# Nanobody variants against a DUF317 domain-containing protein

The site on the DUF317 domain-containing protein from Nonomuraea glycinis posed a mixed chemical problem. A binder had to cover hydrophobic side chains spread over a loop, a strand and a helix, while accommodating a charged lysine and exposed backbone groups that are costly to bury without polar partners.

Target sequence: MHRRRWDAQARAEAAWLDGEYQDWTIMYGPYSRQFYALATWSAPKPVIVSAATVEELEEQLSWLGLAAA

Starting nanobody (VHH) sequence: QVQLQESGGGLVQAGGSLRLSCAASGSDFTILSADWDRQAPGKQRELVATIQIFGLTTYADSVKGRFTISRDNAKNTVYLQMNSLKPEDTAVYYCNAYVLRRGGSKDDYWGQGTQVTVSS

Folding the sequences together gives this model.
Amino acid sequence: MHRRRWDAQARAEAAWLDGEYQDWTIMYGPYSRQFYALATWSAPKPVIVSAATVEELEEQLSWLGLAAA
Amino acid sequence: QVQLQESGGGLVQAGGSLRLSCAASGSDFTILSADWDRQAPGKQRELVATIQIFGLTTYADSVKGRFTISRDNAKNTVYLQMNSLKPEDTAVYYCNAYVLRRGGSKDDYWGQGTQVTVSS
């Protein structure tokens, strides 16, 4: 099924984004077809955002940065 | 400071419904995630439901399909809709919020709890 090839591309995009954000661990969930960002700073409670696209995920992370300013 | 106030608890017959509210008040804050926990007499506190800032939710197995957590960001309020209530749901329900403050600090807040009693 071509789903595995699309998933490999999405996983590669997630890995690239993970290298760009120090405050987030970014991964792709192949069954949900969602990108996830898990806050590296959110002990003791998880903070998780998700989006169907990298663009939407980055918009959410940008919004959170502004809320913290 | 942020303050959380739960409301909506009470006495209800089995099969009934209640809606709990957790209103957050204060200045310059954002709720990053929120939980409802419950504690019955003589039992450990149990996580019931969680909701993340953009709407991801999780539920304890014992409440899946009966309870729904939601949030209204404009009102800084978190809700727990409890349907098909059972006597086993009798507990004090606590709201918890992990909050981002202006300037970047992050703190955990708890409400005082609201009693839910489900009679046979």

All structures and outcomes here were computed, so "better" and "poorer" describe predicted interface quality, untested by experiment. Residues are numbered sequentially along each chain, without an antibody numbering scheme.

In the starting model, the nanobody's CDR2 lay against the target strand around I48 and the helix around W63. CDR1 reached target W41, K45, V47 and W63, while CDR3 stretched from the K45 loop to the helix end at A68. Each variant was made from the baseline, meaning the best design at that point, and every mutation was in the nanobody.

## The helix and the C-terminal end

I53V, in CDR2, gave a better predicted binder than the start. The isoleucine had rested against target W63, whereas the valine, shorter by one carbon, lay against neighbouring L64. The smaller side chain may have fitted this helix face more easily while keeping it covered with hydrocarbon. I53V entered the baseline.

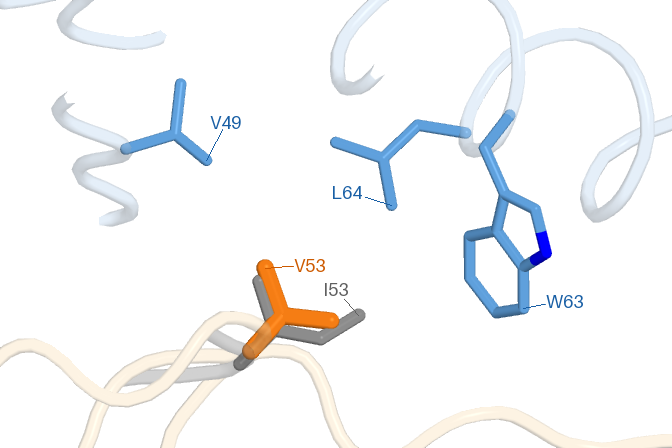
I53V beside target V49, W63 and L64, with the old side chain in gray, the new one in orange and target residues in blue. Throughout, dashed lines are the polar contacts of just the one model drawn; the description keeps to bonds found in a majority of the models.

R102F, in CDR3, made a far poorer predicted binder and was dropped. The arginine had only grazed target A67, A68 and A69, yet the variant could not be placed reliably on the target. Such light contacts did not explain so large a loss.

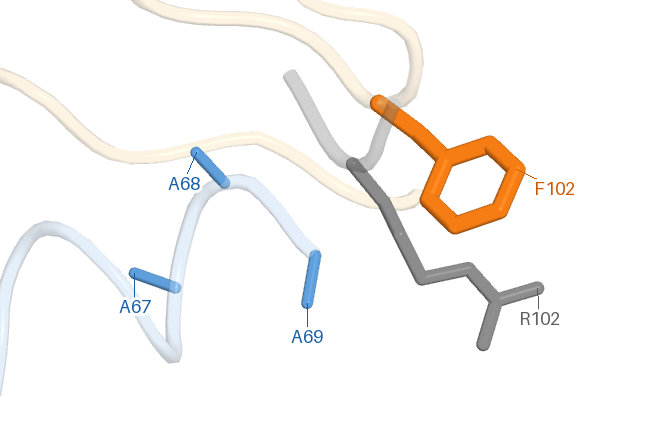
R102F overlaid on the baseline pose, near target A67, A68 and A69.

D35Q+R102F was also a far poorer predicted binder than the baseline. D35 in CDR1 had formed a salt bridge with target K45, which neutral glutamine could not reproduce, and no dependable complex emerged. Because R102F had been so damaging alone, the cost of losing that charge remained unknown.

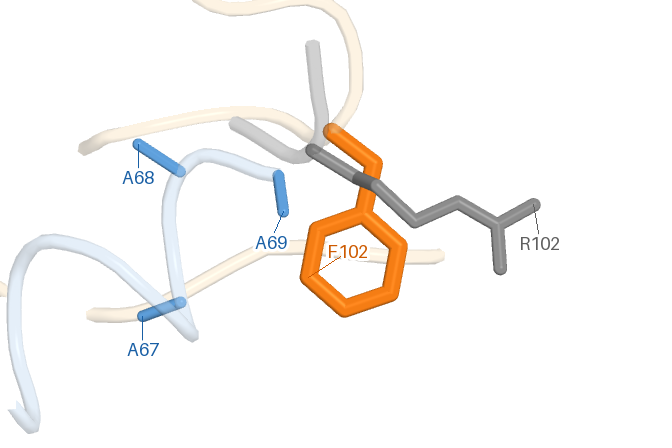
R102F from the paired variant, overlaid on the baseline pose beside target A67, A68 and A69.

With R101L+G103N, both in CDR3, the nanobody became a much poorer predicted binder. R101 had merely brushed target A67 and A68, but the backbone of G103 had hydrogen-bonded to the backbone of target A68. The variant had no well-defined binding mode. The glycine substitution seemed the likelier cause, although the pair did not isolate it.

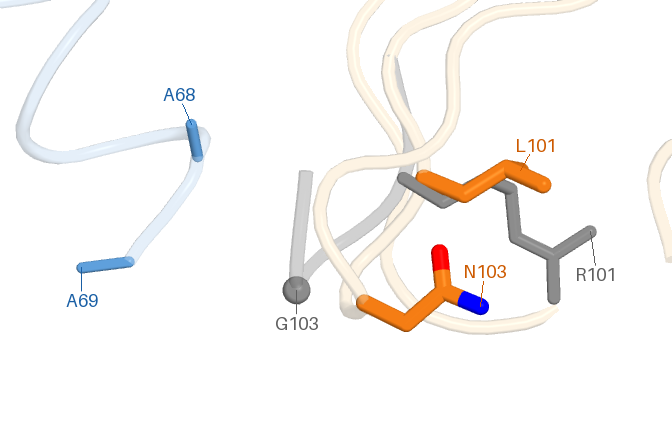
R101L+G103N overlaid on the baseline pose, near target A68 and A69.

G103S alone produced a far poorer predicted binder, leaving the I53V design as the baseline. The arrangement in which G103 had bonded to target A68 was no longer modelled with confidence. Serine has the same backbone bonding groups, so the difficulty was probably geometric: the loop may have needed a conformation or a close approach open only to glycine. That would also fit the asparagine variant.

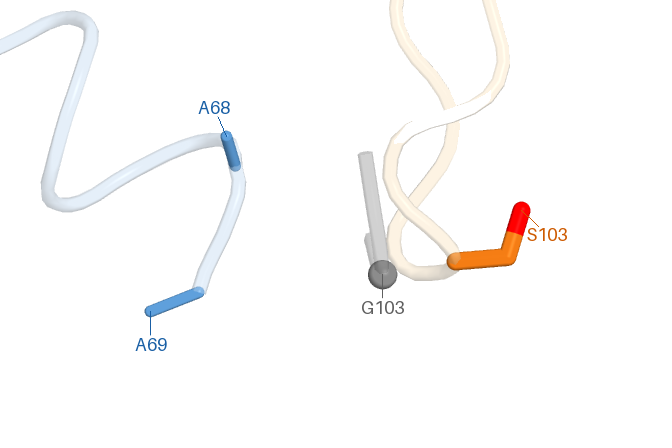
G103S overlaid on the baseline pose, beside target A68 and A69.

## The lysine loop and the adjoining strand

N96W, in CDR3, yielded a better predicted binder and was carried forward. The asparagine had hydrogen-bonded to target K45, and the tryptophan instead packed against target P44 and K45. A broad indole ring suits both a proline ring and the hydrocarbon stem of lysine, which plausibly outweighed the lost bond.

The surrounding contacts shifted too. Nanobody D35 now packed against target K45, and nanobody D37 gained a salt bridge to it. Nanobody Y98 exchanged its packing on target S42 and K45 for a hydrogen bond to target W41, while nanobody L32 lost contact with that tryptophan. Some of the benefit may have come from this rearrangement.

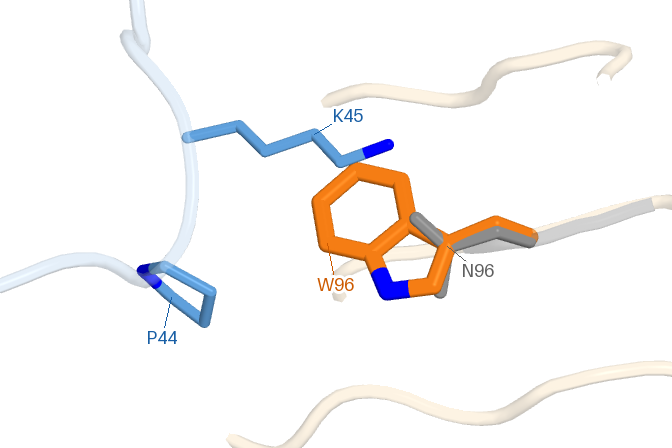
N96W with target P44 and K45.

S33V+R101F was a better predicted binder again, and both mutations joined the baseline. In CDR1, S33 had scarcely reached target P46, whereas valine settled against target V47, a hydrophobic partner on the strand. F101 remained as peripheral to target A67 and A68 as the arginine had been. The nanobody's recently gained D37 salt bridge and Y98 hydrogen bond disappeared, so neither appeared essential. The valine contact offered the more visible explanation, but neither mutation was tested alone.

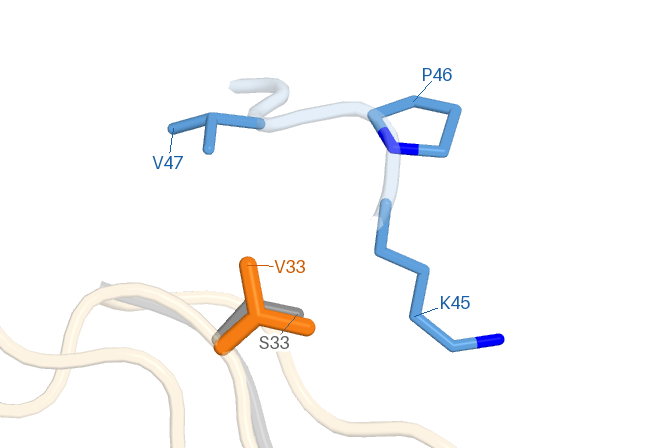
S33V with target K45, P46 and V47.

Y98P, in CDR3, resulted in a far poorer predicted binder. The baseline tyrosine had lain across target A43, P44 and V47, bridging loop and strand, and with proline no reliable placement was found. Proline removed both the aromatic ring and the backbone NH, so lost packing and a distorted CDR3 were both plausible causes.

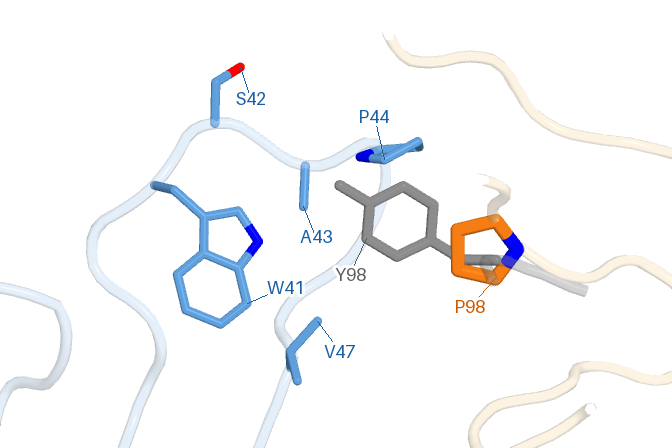
Y98P overlaid on the baseline pose, with target W41, S42, A43, P44 and V47.

## The hydrophobic surface across loop, strand and helix

A much poorer predicted binder came from D35H+F54T. F54 in CDR2 had spanned target V49 on the strand and Q60, W63 and L64 on the helix, while nanobody D35 had paired with target K45. Threonine was probably too small to cover that patch, and histidine offered no negative charge. Either change could have accounted for the uncertain complex.

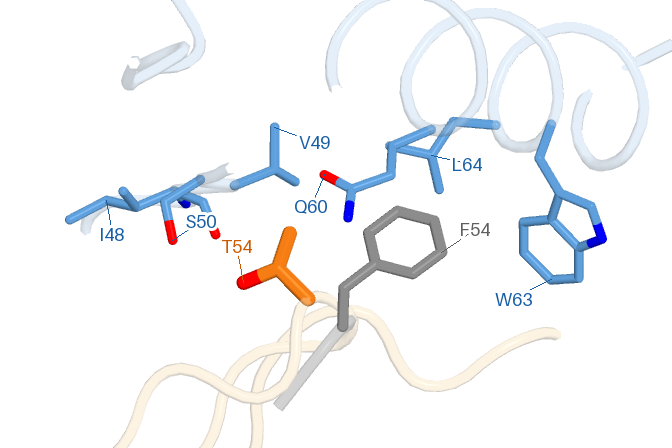
F54T overlaid on the baseline pose, among target I48, V49, S50, Q60, W63 and L64.

Y98V likewise gave a far poorer predicted binder. The tyrosine's packing against target A43, P44 and V47 gave way to a model with no trustworthy interface. Valine retained an ordinary backbone and hydrophobic character, which suggested that this position also depended on side-chain size or shape.

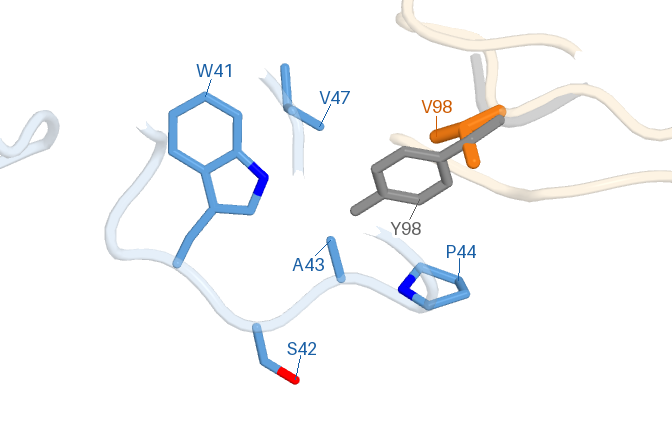
Y98V overlaid on the baseline pose, with target W41, S42, A43, P44 and V47.

The pair D35Q+Q52I left the nanobody a far poorer predicted binder. Q52 in CDR2 had hydrogen-bonded to the backbone of target P46 and I48 while packing against V47 and I48. An isoleucine side chain could not supply those bonds, and D35Q also removed the charge facing target K45. The variant found no settled position, and the loss could not be assigned to either mutation.

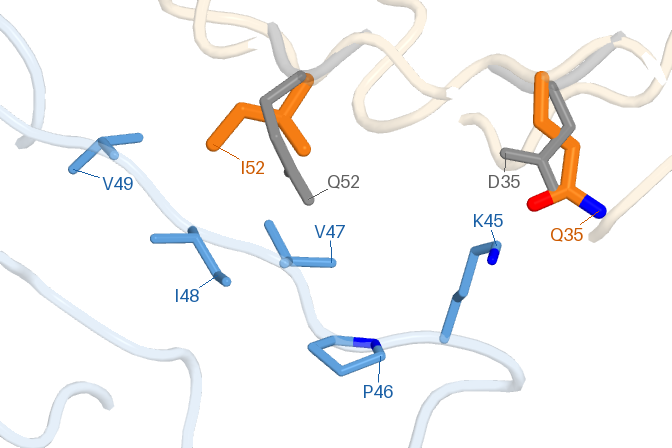
D35Q+Q52I overlaid on the baseline pose, along target K45, P46, V47, I48 and V49.

Y98I was a much poorer predicted binder as well. Although larger than valine, isoleucine gave no convincing complex in place of the tyrosine's contacts with target A43, P44 and V47. Extra hydrocarbon on a side chain branched near the backbone apparently could not stand in for a long, flat ring.

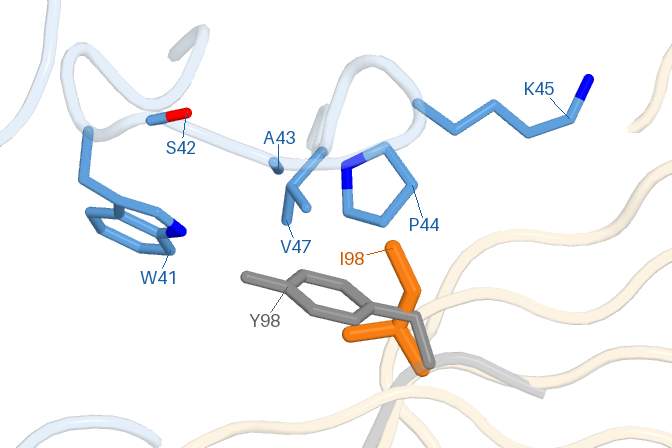
Y98I overlaid on the baseline pose, with target W41, S42, A43, P44, K45 and V47.

Combining T30Y+L56I made a far poorer predicted binder. T30 in CDR1 had contacted target W63, and L56 in CDR2 had covered target I48. Tyrosine may have crowded the helix, or isoleucine's different branching may have fitted the strand badly. Without a dependable structure or separate variants, both readings stayed open.

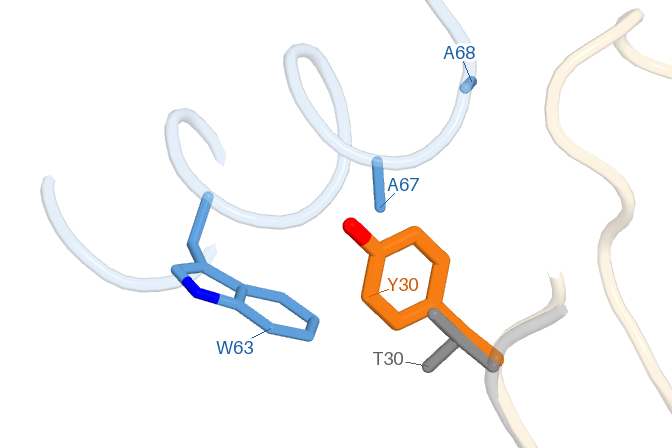
T30Y overlaid on the baseline pose, near target W63, A67 and A68.

L100D+R102P, in CDR3, turned out a far poorer predicted binder. L100 had packed against target A68, with nanobody R102 at the fringe of the same helix end. Aspartate put a charge where a nonpolar contact had been, and proline restricted the backbone next to the nanobody's hydrogen-bonding glycines. Either might explain why the complex was no longer well defined.

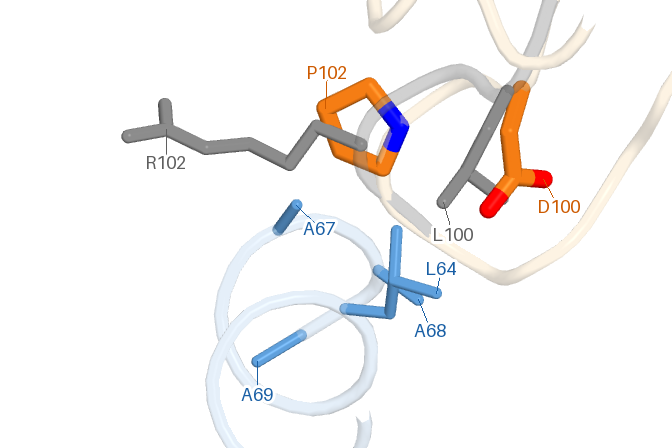
L100D+R102P overlaid on the baseline pose, near target L64, A67, A68 and A69.

Y98L gave a poorer predicted binder, though the drop was smaller than with the other replacements at this position. Leucine kept contact with target P44 but lost A43 and V47, and nanobody L32 also came away from target V47. Branching farther from the backbone than valine or isoleucine, leucine may have mimicked the base of the aromatic ring without matching its reach. Tyrosine stayed in the baseline.

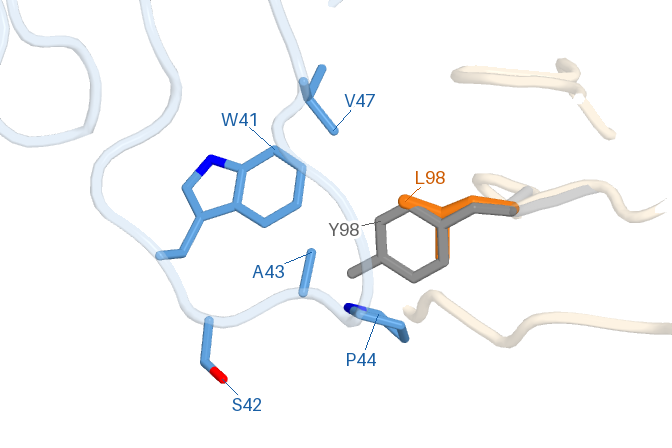
Y98L with target W41, S42, A43, P44 and V47.

## The lysine loop and the helix face

V33R+G104S was about as good a predicted binder as the baseline and was not adopted. In place of valine's contact with target V47, arginine lay along target K45 and P46 and hydrogen-bonded to the P46 backbone. S104 preserved the glycine's backbone bond to target A68, so serine appeared acceptable here, unlike at position 103. Nanobody Y98 regained its hydrogen bond to target W41, while nanobody D35 lost its packing against target K45. These gains and losses may have roughly cancelled.

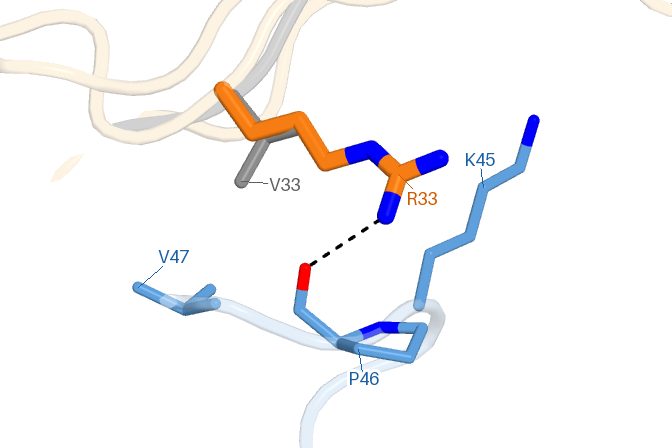
V33R with target K45, P46 and V47.

With F54G+R102I, the design was a far poorer predicted binder. Glycine removed the whole side chain that had covered target V49, Q60, W63 and L64, and no reliable binding mode remained. Lost packing was a natural explanation, but nanobody R102 had already proved sensitive despite only skimming the target's C-terminal end, so F54G could not take sole blame.

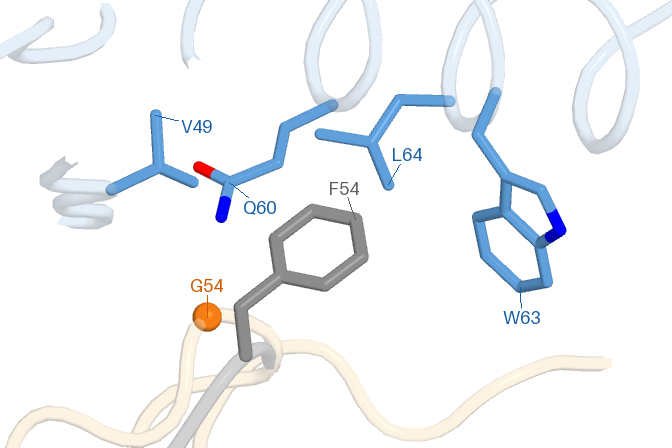
F54G overlaid on the baseline pose, with target V49, Q60, W63 and L64.

D35E+W96Q produced a much poorer predicted binder and was set aside. Both original residues had contacted target K45, and the tryptophan had also covered target P44. Glutamate kept the negative charge but extended it by one carbon, while glutamine gave up the aromatic surface. The variant could not be positioned with confidence, perhaps because the salt bridge, the packing or both were disturbed.

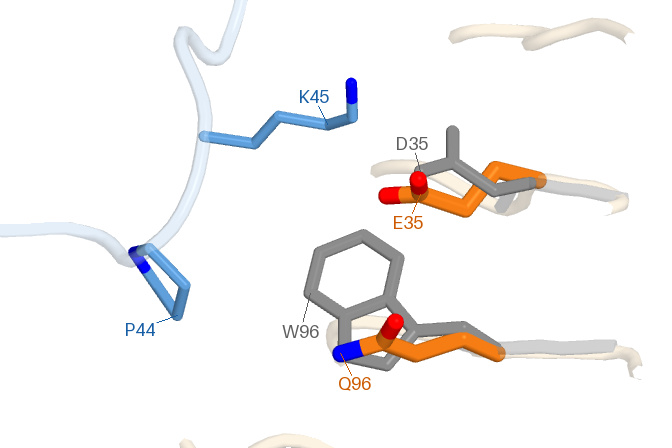
D35E+W96Q overlaid on the baseline pose, beside target P44 and K45.

## The interface as a whole

The best design carried S33V+I53V+N96W+R101F. It was a far better predicted binder than the start, and its interface was modelled with confidence.

Best sequence: QVQLQESGGGLVQAGGSLRLSCAASGSDFTILVADWDRQAPGKQRELVATIQVFGLTTYADSVKGRFTISRDNAKNTVYLQMNSLKPEDTAVYYCWAYVLFRGGSKDDYWGQGTQVTVSS

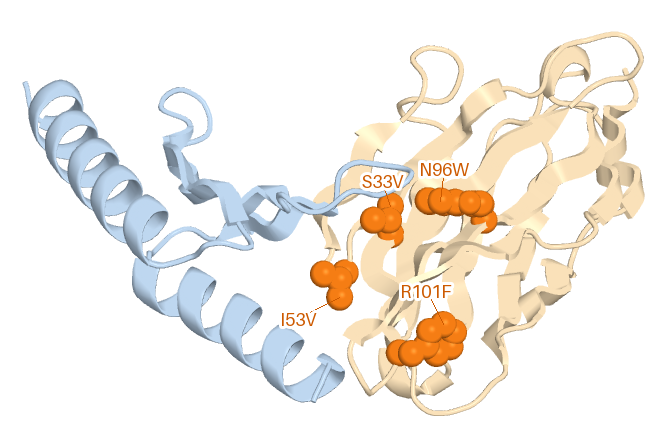
The whole final complex, with the target in pale blue, the nanobody in pale orange and side chains that differ from the start as orange spheres.

At the target's loop, the predictions favored broad aromatic side chains: nanobody W96 over target P44 and K45, and nanobody Y98 across target A43, P44 and V47. Single mutations supported both choices. The best design also kept a short acid at position 35 for the lysine and a glutamine at 52 for the exposed backbone, although those positions were only changed in pairs.

Along the strand and helix, the favored design offered fitted, largely nonpolar surfaces. Nanobody L32 and V33 met target V47, nanobody L56 met target I48, and nanobody T30 met target W63. Valine was preferred to isoleucine at 53, beside the ring of F54, which bridged strand and helix. At the helix end, nanobody L100 packed against target A68 while G103 and G104 bonded to its backbone.

The clearest changes to avoid were proline or an aliphatic residue at 98, even a small side chain at 103, and phenylalanine at 102. Paired variants also argued, less directly, against shrinking F54, neutralizing D35 or placing a charge at 100. Positions 33, 101 and 104 allowed some variety, but overall the predictions favored keeping the aromatic cover, the polar partners for lysine and backbone, and the nanobody's R102 and G103 in place.